Side-chain replacements in a minibinder against an SGNH domain-containing protein

This site on an SGNH domain-containing protein from Caenorhabditis tropicalis posed a problem of mixed chemistry. A binder had to cover aliphatic side chains on a helix and aromatic rings in neighboring loops while accommodating the polar and charged groups among them. All structures here were computed, and every effect on binding is a prediction drawn from them, not a measurement.

Target sequence: MKNSMDGSKLQAQRQNLISQIDELVEERNSHLSRIDEFSEAKVFDLHWFSLNGALKFVRKIQKAMENSSKRFSQRQEVTLITGWNNRIPWNTSIKTTLLDIYGDAIRVAENNPGRLIWSFEKKWTYADHLF

Starting sequence of the 90-residue minibinder: MKIKSLEIDEEENSLILKLVEGDLEVLYKVRMGSGYIYMSAEARDKDGNILARTSPKYYYPEDEEYDLDEFIVKAAEDVAEIMDKVKSKS

Co-folded model of the target and the binder:
Amino acid sequence: MKNSMDGSKLQAQRQNLISQIDELVEERNSHLSRIDEFSEAKVFDLHWFSLNGALKFVRKIQKAMENSSKRFSQRQEVTLITGWNNRIPWNTSIKTTLLDIYGDAIRVAENNPGRLIWSFEKKWTYADHLF
Amino acid sequence: MKIKSLEIDEEENSLILKLVEGDLEVLYKVRMGSGYIYMSAEARDKDGNILARTSPKYYYPEDEEYDLDEFIVKAAEDVAEIMDKVKSKS
């Protein structure tokens, strides 16, 4: 009688582990910056996420920032850590994918190739015209 | 098998995963260094005795990109291998 797992059980264990890691990494990020606080610079560390986990989290950031763009006092920037800085530049699939999807609004940080800067513009309101 | 804790050591740029199955504890470490990713795992009993460990493994991602998803999948494979080794010794 065989003691080895079949392929479907092993795949399910792998997916469960990835999901648990992504949940814990997201929880850690919720303590680094508050998504709903718009008077402060925000920093999130994505480099321990799976690709899918990172993209889901980035979409949460996007929704929060877009929903609040009328309340910005000025253009807002979010820093995303996607890798470790070293002398030999290298890219993660997270970095490459984010630059592909959000290339108009995301740029690589000038002094740190492991960091992306994501810009959100202030949305115009009638109050902005009075001041 | 359950993840009991996940710790990130920012000074070493490492992730430490603690997994539990009954009285067995597996610590899995992933470190992202300059130009490499280091991975190792060990299994301990409830008294802290090391029952099995992997040899340290170094992975050198391609210059254009690396895929962290692949390393998480490799971590799951390494843990399964360790659990099989522990079972074969008992």

In the starting model, the binder's first three strands lay against the target helix bearing Ile21, Leu24 and Arg28 and the loop bearing His47 and Trp48. The binder's first helix met target Arg14, Ile18, Ile21 and the stretch from Trp48 to Leu51. Each design was compared with the parent sequence, meaning the best obtained up to that point. All replacements were in the binder.

I8L+E65D was predicted to impair binding and was discarded. Binder Ile8, on the first strand, had rested against target Arg28 and Trp48, and the loop residue Glu65 against target Asn91 and Thr92. The new design could not be placed reliably on the target, so neither the altered branching nor the shorter acid could be assessed separately.

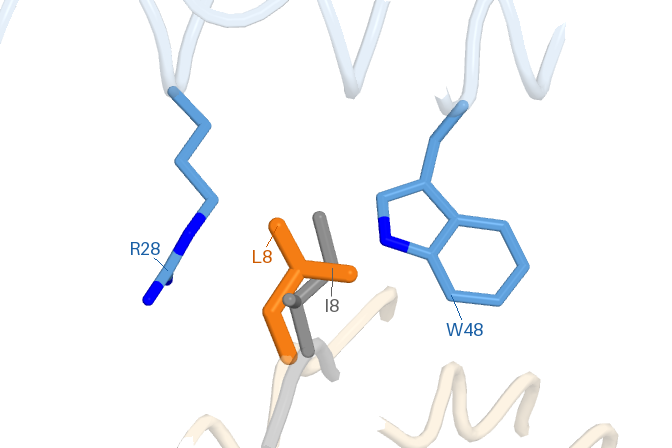
I8L beside target Arg28 and Trp48, with the old side chain in gray, the new one in orange and target residues in blue. These views use one predicted model apiece and draw its polar contacts as dashes; the description keeps to bonds found in a majority of the models.

With L6I+L15M, the modelled interface improved, and this design became the parent sequence. On the binder's first strand, Leu6 had contacted target Ile21 and Leu24, whereas Ile6 met Leu24 and Val25. On the second strand, Met15 retained the contact of Leu15 with target Trp48, where a flexible thioether may fit well against the indole. The gain, attributable to neither replacement alone, came despite the loss of a hydrogen bond from binder Asp67 to target Ser93.

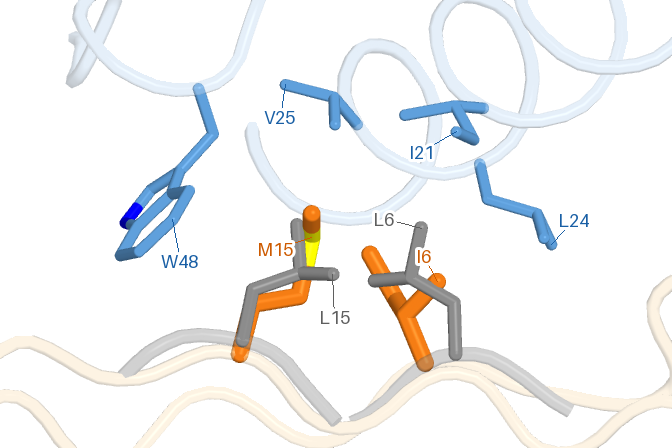
L6I+L15M with target Ile21, Leu24, Val25 and Trp48.

I8A+E12Q was computed to be unfavorable and was not retained. Binder Ala8 formed a backbone hydrogen bond to target Arg28 but lacked the packing of Ile8 against Arg28 and Trp48. Binder loop position 12, which had only grazed target Trp84, made no lasting contact as glutamine. The binder shifted: its Glu10 exchanged a salt bridge with target Arg28 for one with Arg115, and its Asn13 lost a hydrogen bond to target His47. Removing nonpolar bulk at position 8 plausibly loosened the original arrangement.

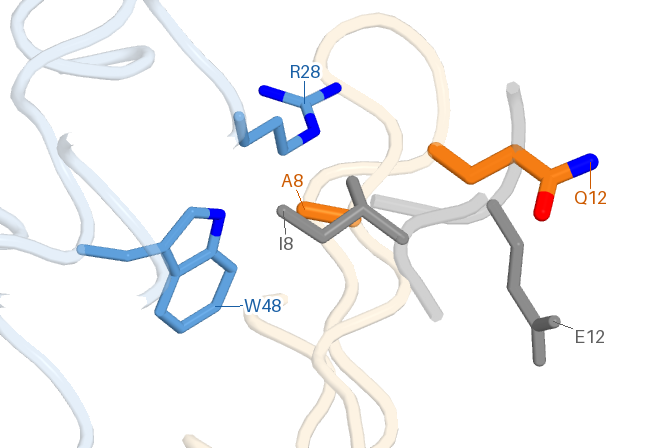
I8A+E12Q with target Arg28 and Trp48.

I3Y+L68I was expected to reduce affinity greatly and was set aside. Binder Ile3, on the first strand, had nestled among target Leu17, Gln20, Ile21 and Leu24, while Leu68, in the first helix, had only brushed target His47, Trp48 and Phe49. No dependable binding arrangement emerged. A phenol ring may have been too large for position 3, although it was not tested alone.

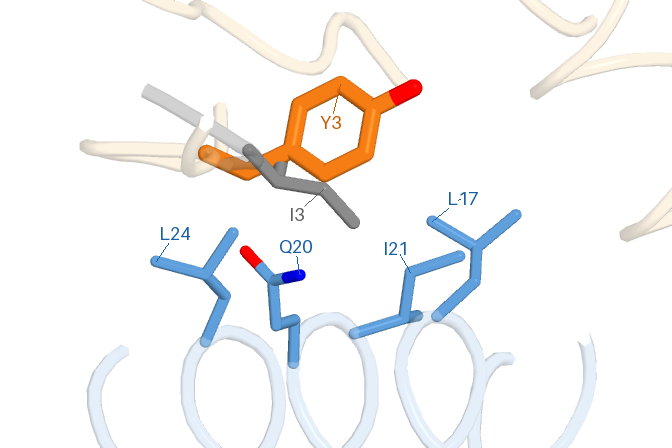
I3Y with target Leu17, Gln20, Ile21 and Leu24.

A76I was predicted to improve binding and was carried forward. Ala76, in the binder's first helix, had scarcely reached target Arg14 and Leu17. Isoleucine packed against both, and also against target Leu10 and Gln13. The larger side chain apparently filled vacant space, covering the leucines and the methylene groups of the polar residues. Here the gain could be assigned to a single replacement.

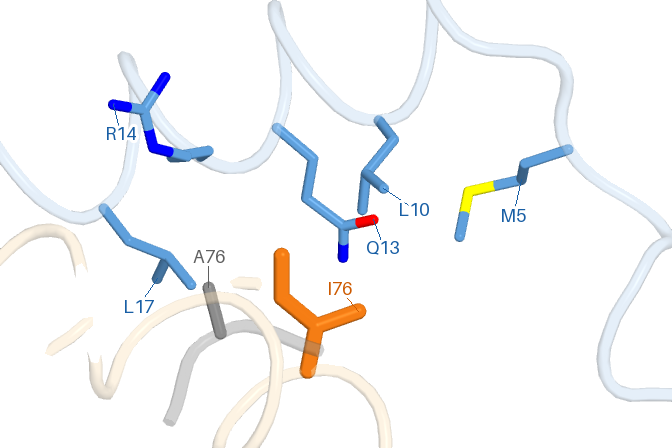
A76I with target Met5, Leu10, Gln13, Arg14 and Leu17.

The modelled interface deteriorated sharply with S14D+G33F, and the parent sequence was kept. Position 14, on the binder's second strand, was marginal to target Trp48 as either serine or aspartate. On the third strand, Gly33 had grazed target Ile88, and Phe33 merely grazed Asn85. Binder Ile6 also lost its contact with target Val25. These small differences did not explain so large an effect.

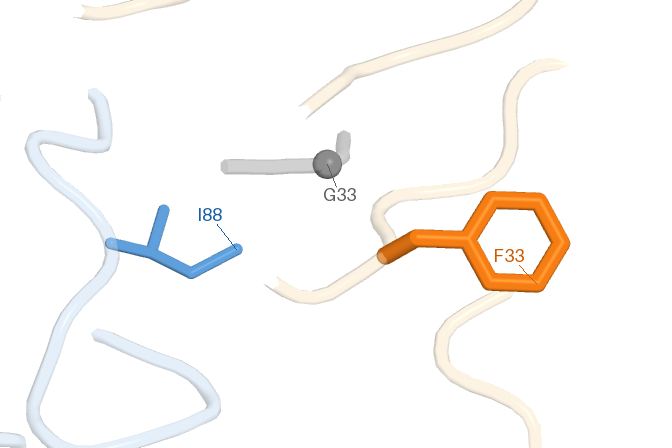
G33F near target Ile88.

I3V+M32K was expected to enhance affinity, and both replacements entered the parent sequence. Binder Val3 gave up contact with target Leu17 but preserved the packing on Gln20, Ile21 and Leu24 and the backbone hydrogen bond to Gln20. On the third strand, Met32 had lain against target His47, Trp48 and Trp90. Lys32 kept the first two and added a hydrogen bond to the His47 backbone. A nonpolar stem ending in a donor may suit this loop, though the two contributions were not separated.

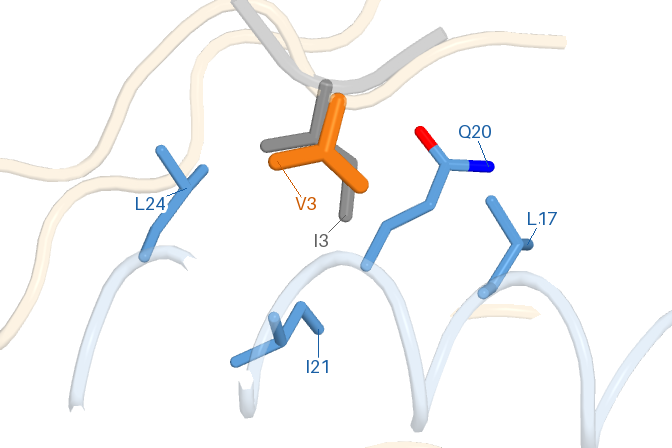
I3V with target Leu17, Gln20, Ile21 and Leu24.

I6F+D69W was computed to be strongly unfavorable and was dropped. Binder Phe6 contacted target Leu24 and Val25, as Ile6 had. In the first helix, Asp69 had made no persistent contact in this parent sequence, whereas Trp69 pressed against target Ile18, Ile21, Phe49 and Ser50. The binder moved, gaining contacts with target Arg87 and Ile88 while its Ile72 lost target Ile21. The added aromatic bulk may have displaced the binder instead of filling a cavity.

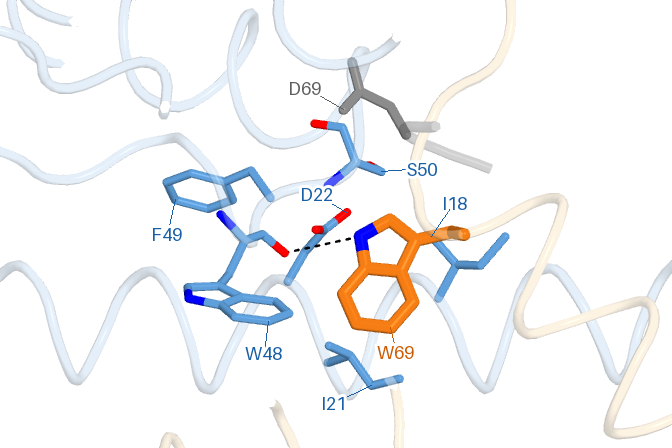
D69W with target Ile18, Ile21, Asp22, Trp48, Phe49 and Ser50, the old binder superposed on the new pose.

K32G+L68I was expected to hurt, leaving the parent sequence unchanged. Binder Gly32 only brushed target Trp90, forfeiting the lysine's hydrogen bond and its packing on target His47 and Trp48. Binder Ile68 reached target Ser50, where Leu68 had lacked a stable contact, and binder Ile76 gained contact with target Leu10. These additions probably did not compensate for the missing lysine side chain.

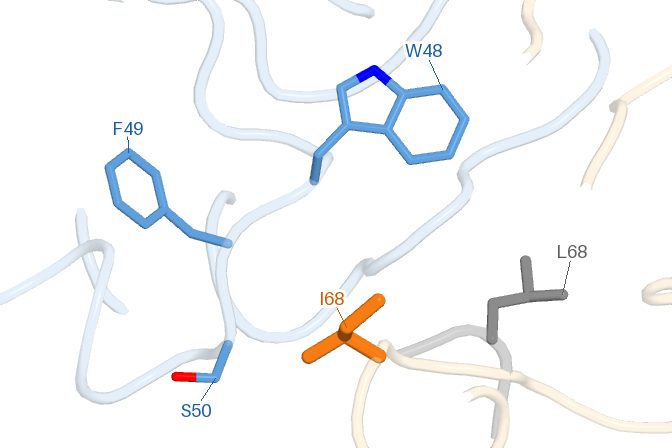
L68I with target Trp48, Phe49 and Ser50, the old binder superposed on the new pose.

S5A+L68N left predicted binding essentially unchanged and was not adopted. Position 5, on the binder's first strand, stayed peripheral to target Leu24. Unlike the loosely engaged leucine, binder Asn68 hydrogen-bonded to the backbone of target His47, Trp48 and Phe49 and packed on the latter two. Binder Glu65 also settled against target Asn91. The new hydrogen bonds may only have repaid the cost of removing water from the polar groups.

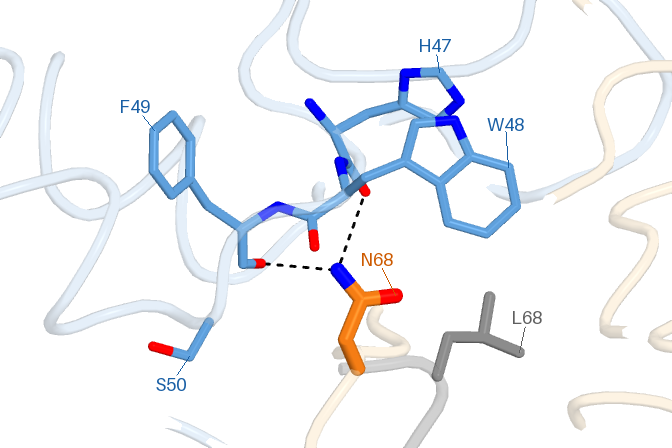
L68N with target His47, Trp48, Phe49 and Ser50, the old binder superposed on the new pose.

L17I+E64G was computed to be favorable and supplied the new parent sequence. Binder position 17, on the second strand, contacted target Ile21 before and after. In a binder loop, Glu64 had made no sustained contact, and Gly64 only skimmed target Asn91. The larger changes lay elsewhere. Binder Leu68 gained target Ile18, and binder Asp69 gained Ser50 and a backbone hydrogen bond to Arg14, while binder Val3 lost target Leu24 and Ile72 lost target Ile21. Binder Glu10 also ceased to lie near the like-charged target Asp45. A flexible glycine or a strand-favoring isoleucine might have let the binder reseat itself.

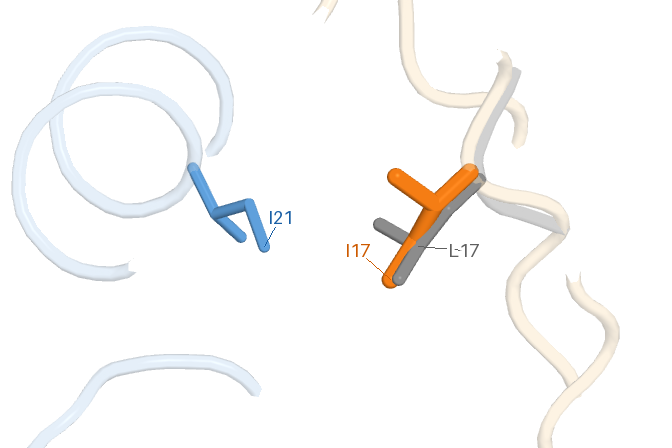
L17I beside target Ile21.

Y66F was computed to be about neutral and was not taken up. Neither ring at this binder loop position held a steady contact with the target, so the hydroxyl group appeared dispensable. Added packing between binder Glu10 and target Arg28 brought no evident benefit.

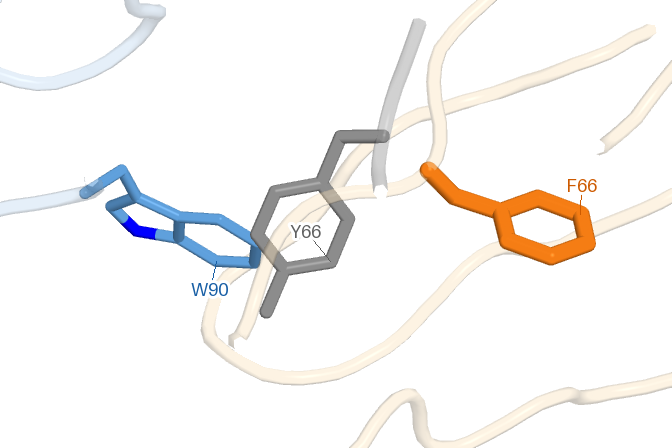
Y66F near target Trp90.

The modelled interface was little affected by E10I+G33A, and the parent sequence stood. Binder Glu10, in a loop, had formed a salt bridge with target Arg28, which Ile10 hardly reached. Binder position 33 remained marginal to target Trp84. The ion pair seemed to contribute little, as is common where water competes for both charges.

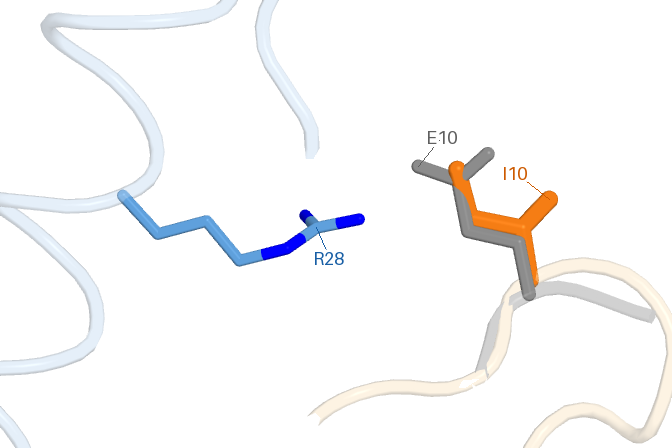
E10I beside target Arg28.

I72E+I76A was predicted to impair binding and was rejected. In the binder's first helix, Ile72 had covered target Arg14, Leu17 and Ile18, but Glu72 retained only Ile18 and formed no salt bridge with Arg14. Binder Ala76 lost the packing on target Gln13, Arg14 and Leu17, and binder Asp69 lost its backbone hydrogen bond to Arg14. Together with A76I, this suggested that the patch favored nonpolar cover, although the share due to position 72 was unresolved.

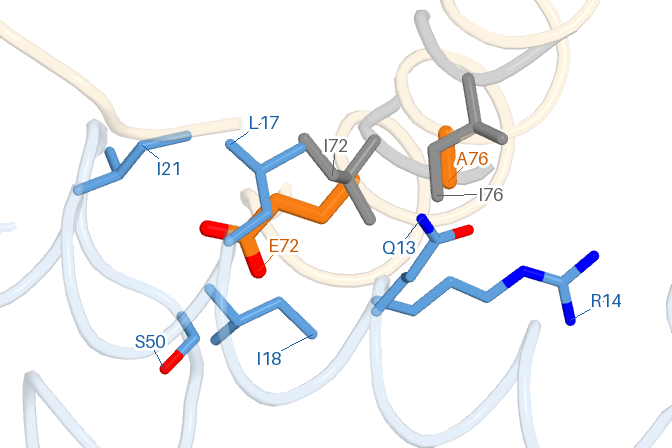
I72E+I76A with target Gln13, Arg14, Leu17, Ile18, Ile21 and Ser50.

I6L+E65I was expected neither to help nor to hurt, and it was not kept. Binder Leu6 held target Leu24 but lost Val25, and Ile65 lacked even the faint contact of Glu65 with target Asn91. Binder Tyr66 gained packing on target Gly83 and Thr92 and a hydrogen bond to the Trp84 backbone. Either these changes offset one another, or leucine and isoleucine were nearly equivalent at position 6.

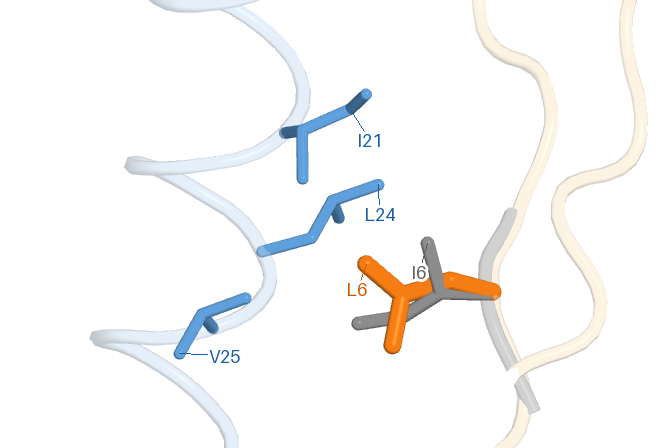
I6L with target Ile21, Leu24 and Val25.

K32F+I72F was expected to reduce affinity substantially and was abandoned. Binder Phe32 retained target Trp48 but lost both the packing and the hydrogen bond at His47. Binder Phe72 met target Ile18 and Ile21 in place of Arg14, Leu17 and Ile18. Binder Leu68 was parted from target Ile18 and Ile21, and binder Val30 from target Trp48. One or both rigid rings may have disrupted the neighboring packing.

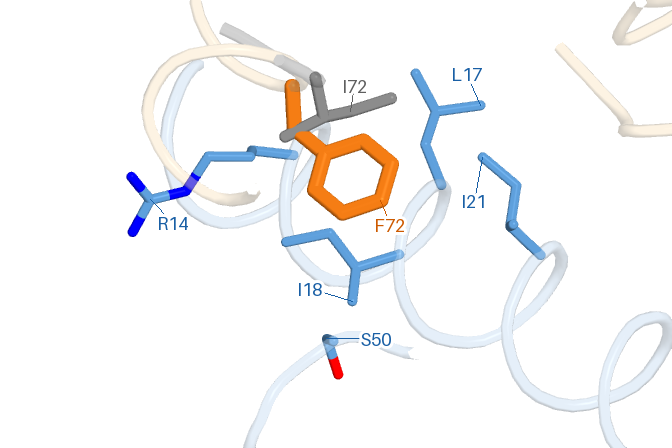
I72F with target Arg14, Leu17, Ile18, Ile21 and Ser50.

The best design overall carried I3V+L6I+L15M+L17I+M32K+E64G+A76I. Its interface was modelled with confidence, and its predicted binding was far better than that of the starting design.

Final sequence: MKVKSIEIDEEENSMIIKLVEGDLEVLYKVRKGSGYIYMSAEARDKDGNILARTSPKYYYPEDGEYDLDEFIVKAIEDVAEIMDKVKSKS

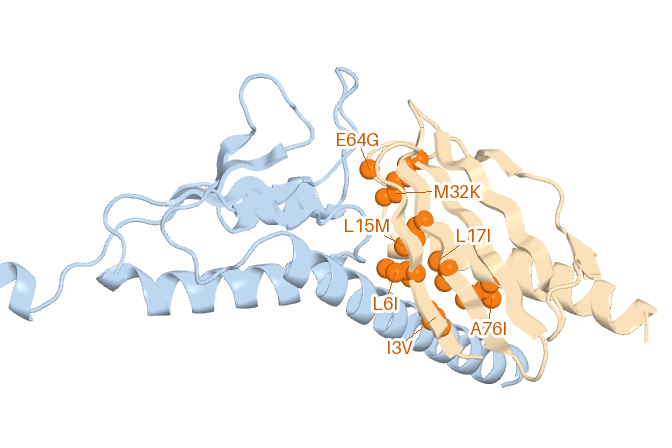
The final complex, with the target in pale blue, the binder in pale orange and side chains that differ from the start as orange spheres.

Overall, the predictions favored medium-sized aliphatic side chains along the target helix. Binder Ile72 and Ile76 covered the patch around target Arg14 and Leu17, with the clearest evidence for Ile76. Binder Val3, Ile6, Ile17 and Leu68 covered the stretch from target Ile18 to Val25. Target Trp48 was surrounded by binder Ile8, Met15, Val30, Phe71 and the stem of Lys32. Polar contacts accompanied this packing, with binder Asn13 and Lys32 bonding to target His47, and binder Asp69 to target Arg14 and the Leu51 backbone. The salt bridge at binder position 10 and the hydroxyl at position 66 appeared optional.

The predictions disfavored designs that stripped the side chain at binder position 8, 32 or 76 or placed a charge at 72. They weighed most heavily against designs introducing aromatic rings at 3, 6, 32, 33, 69 or 72. Because these were all paired replacements, the individual penalties remained uncertain, but the pattern favored close aliphatic packing over added aromatic bulk.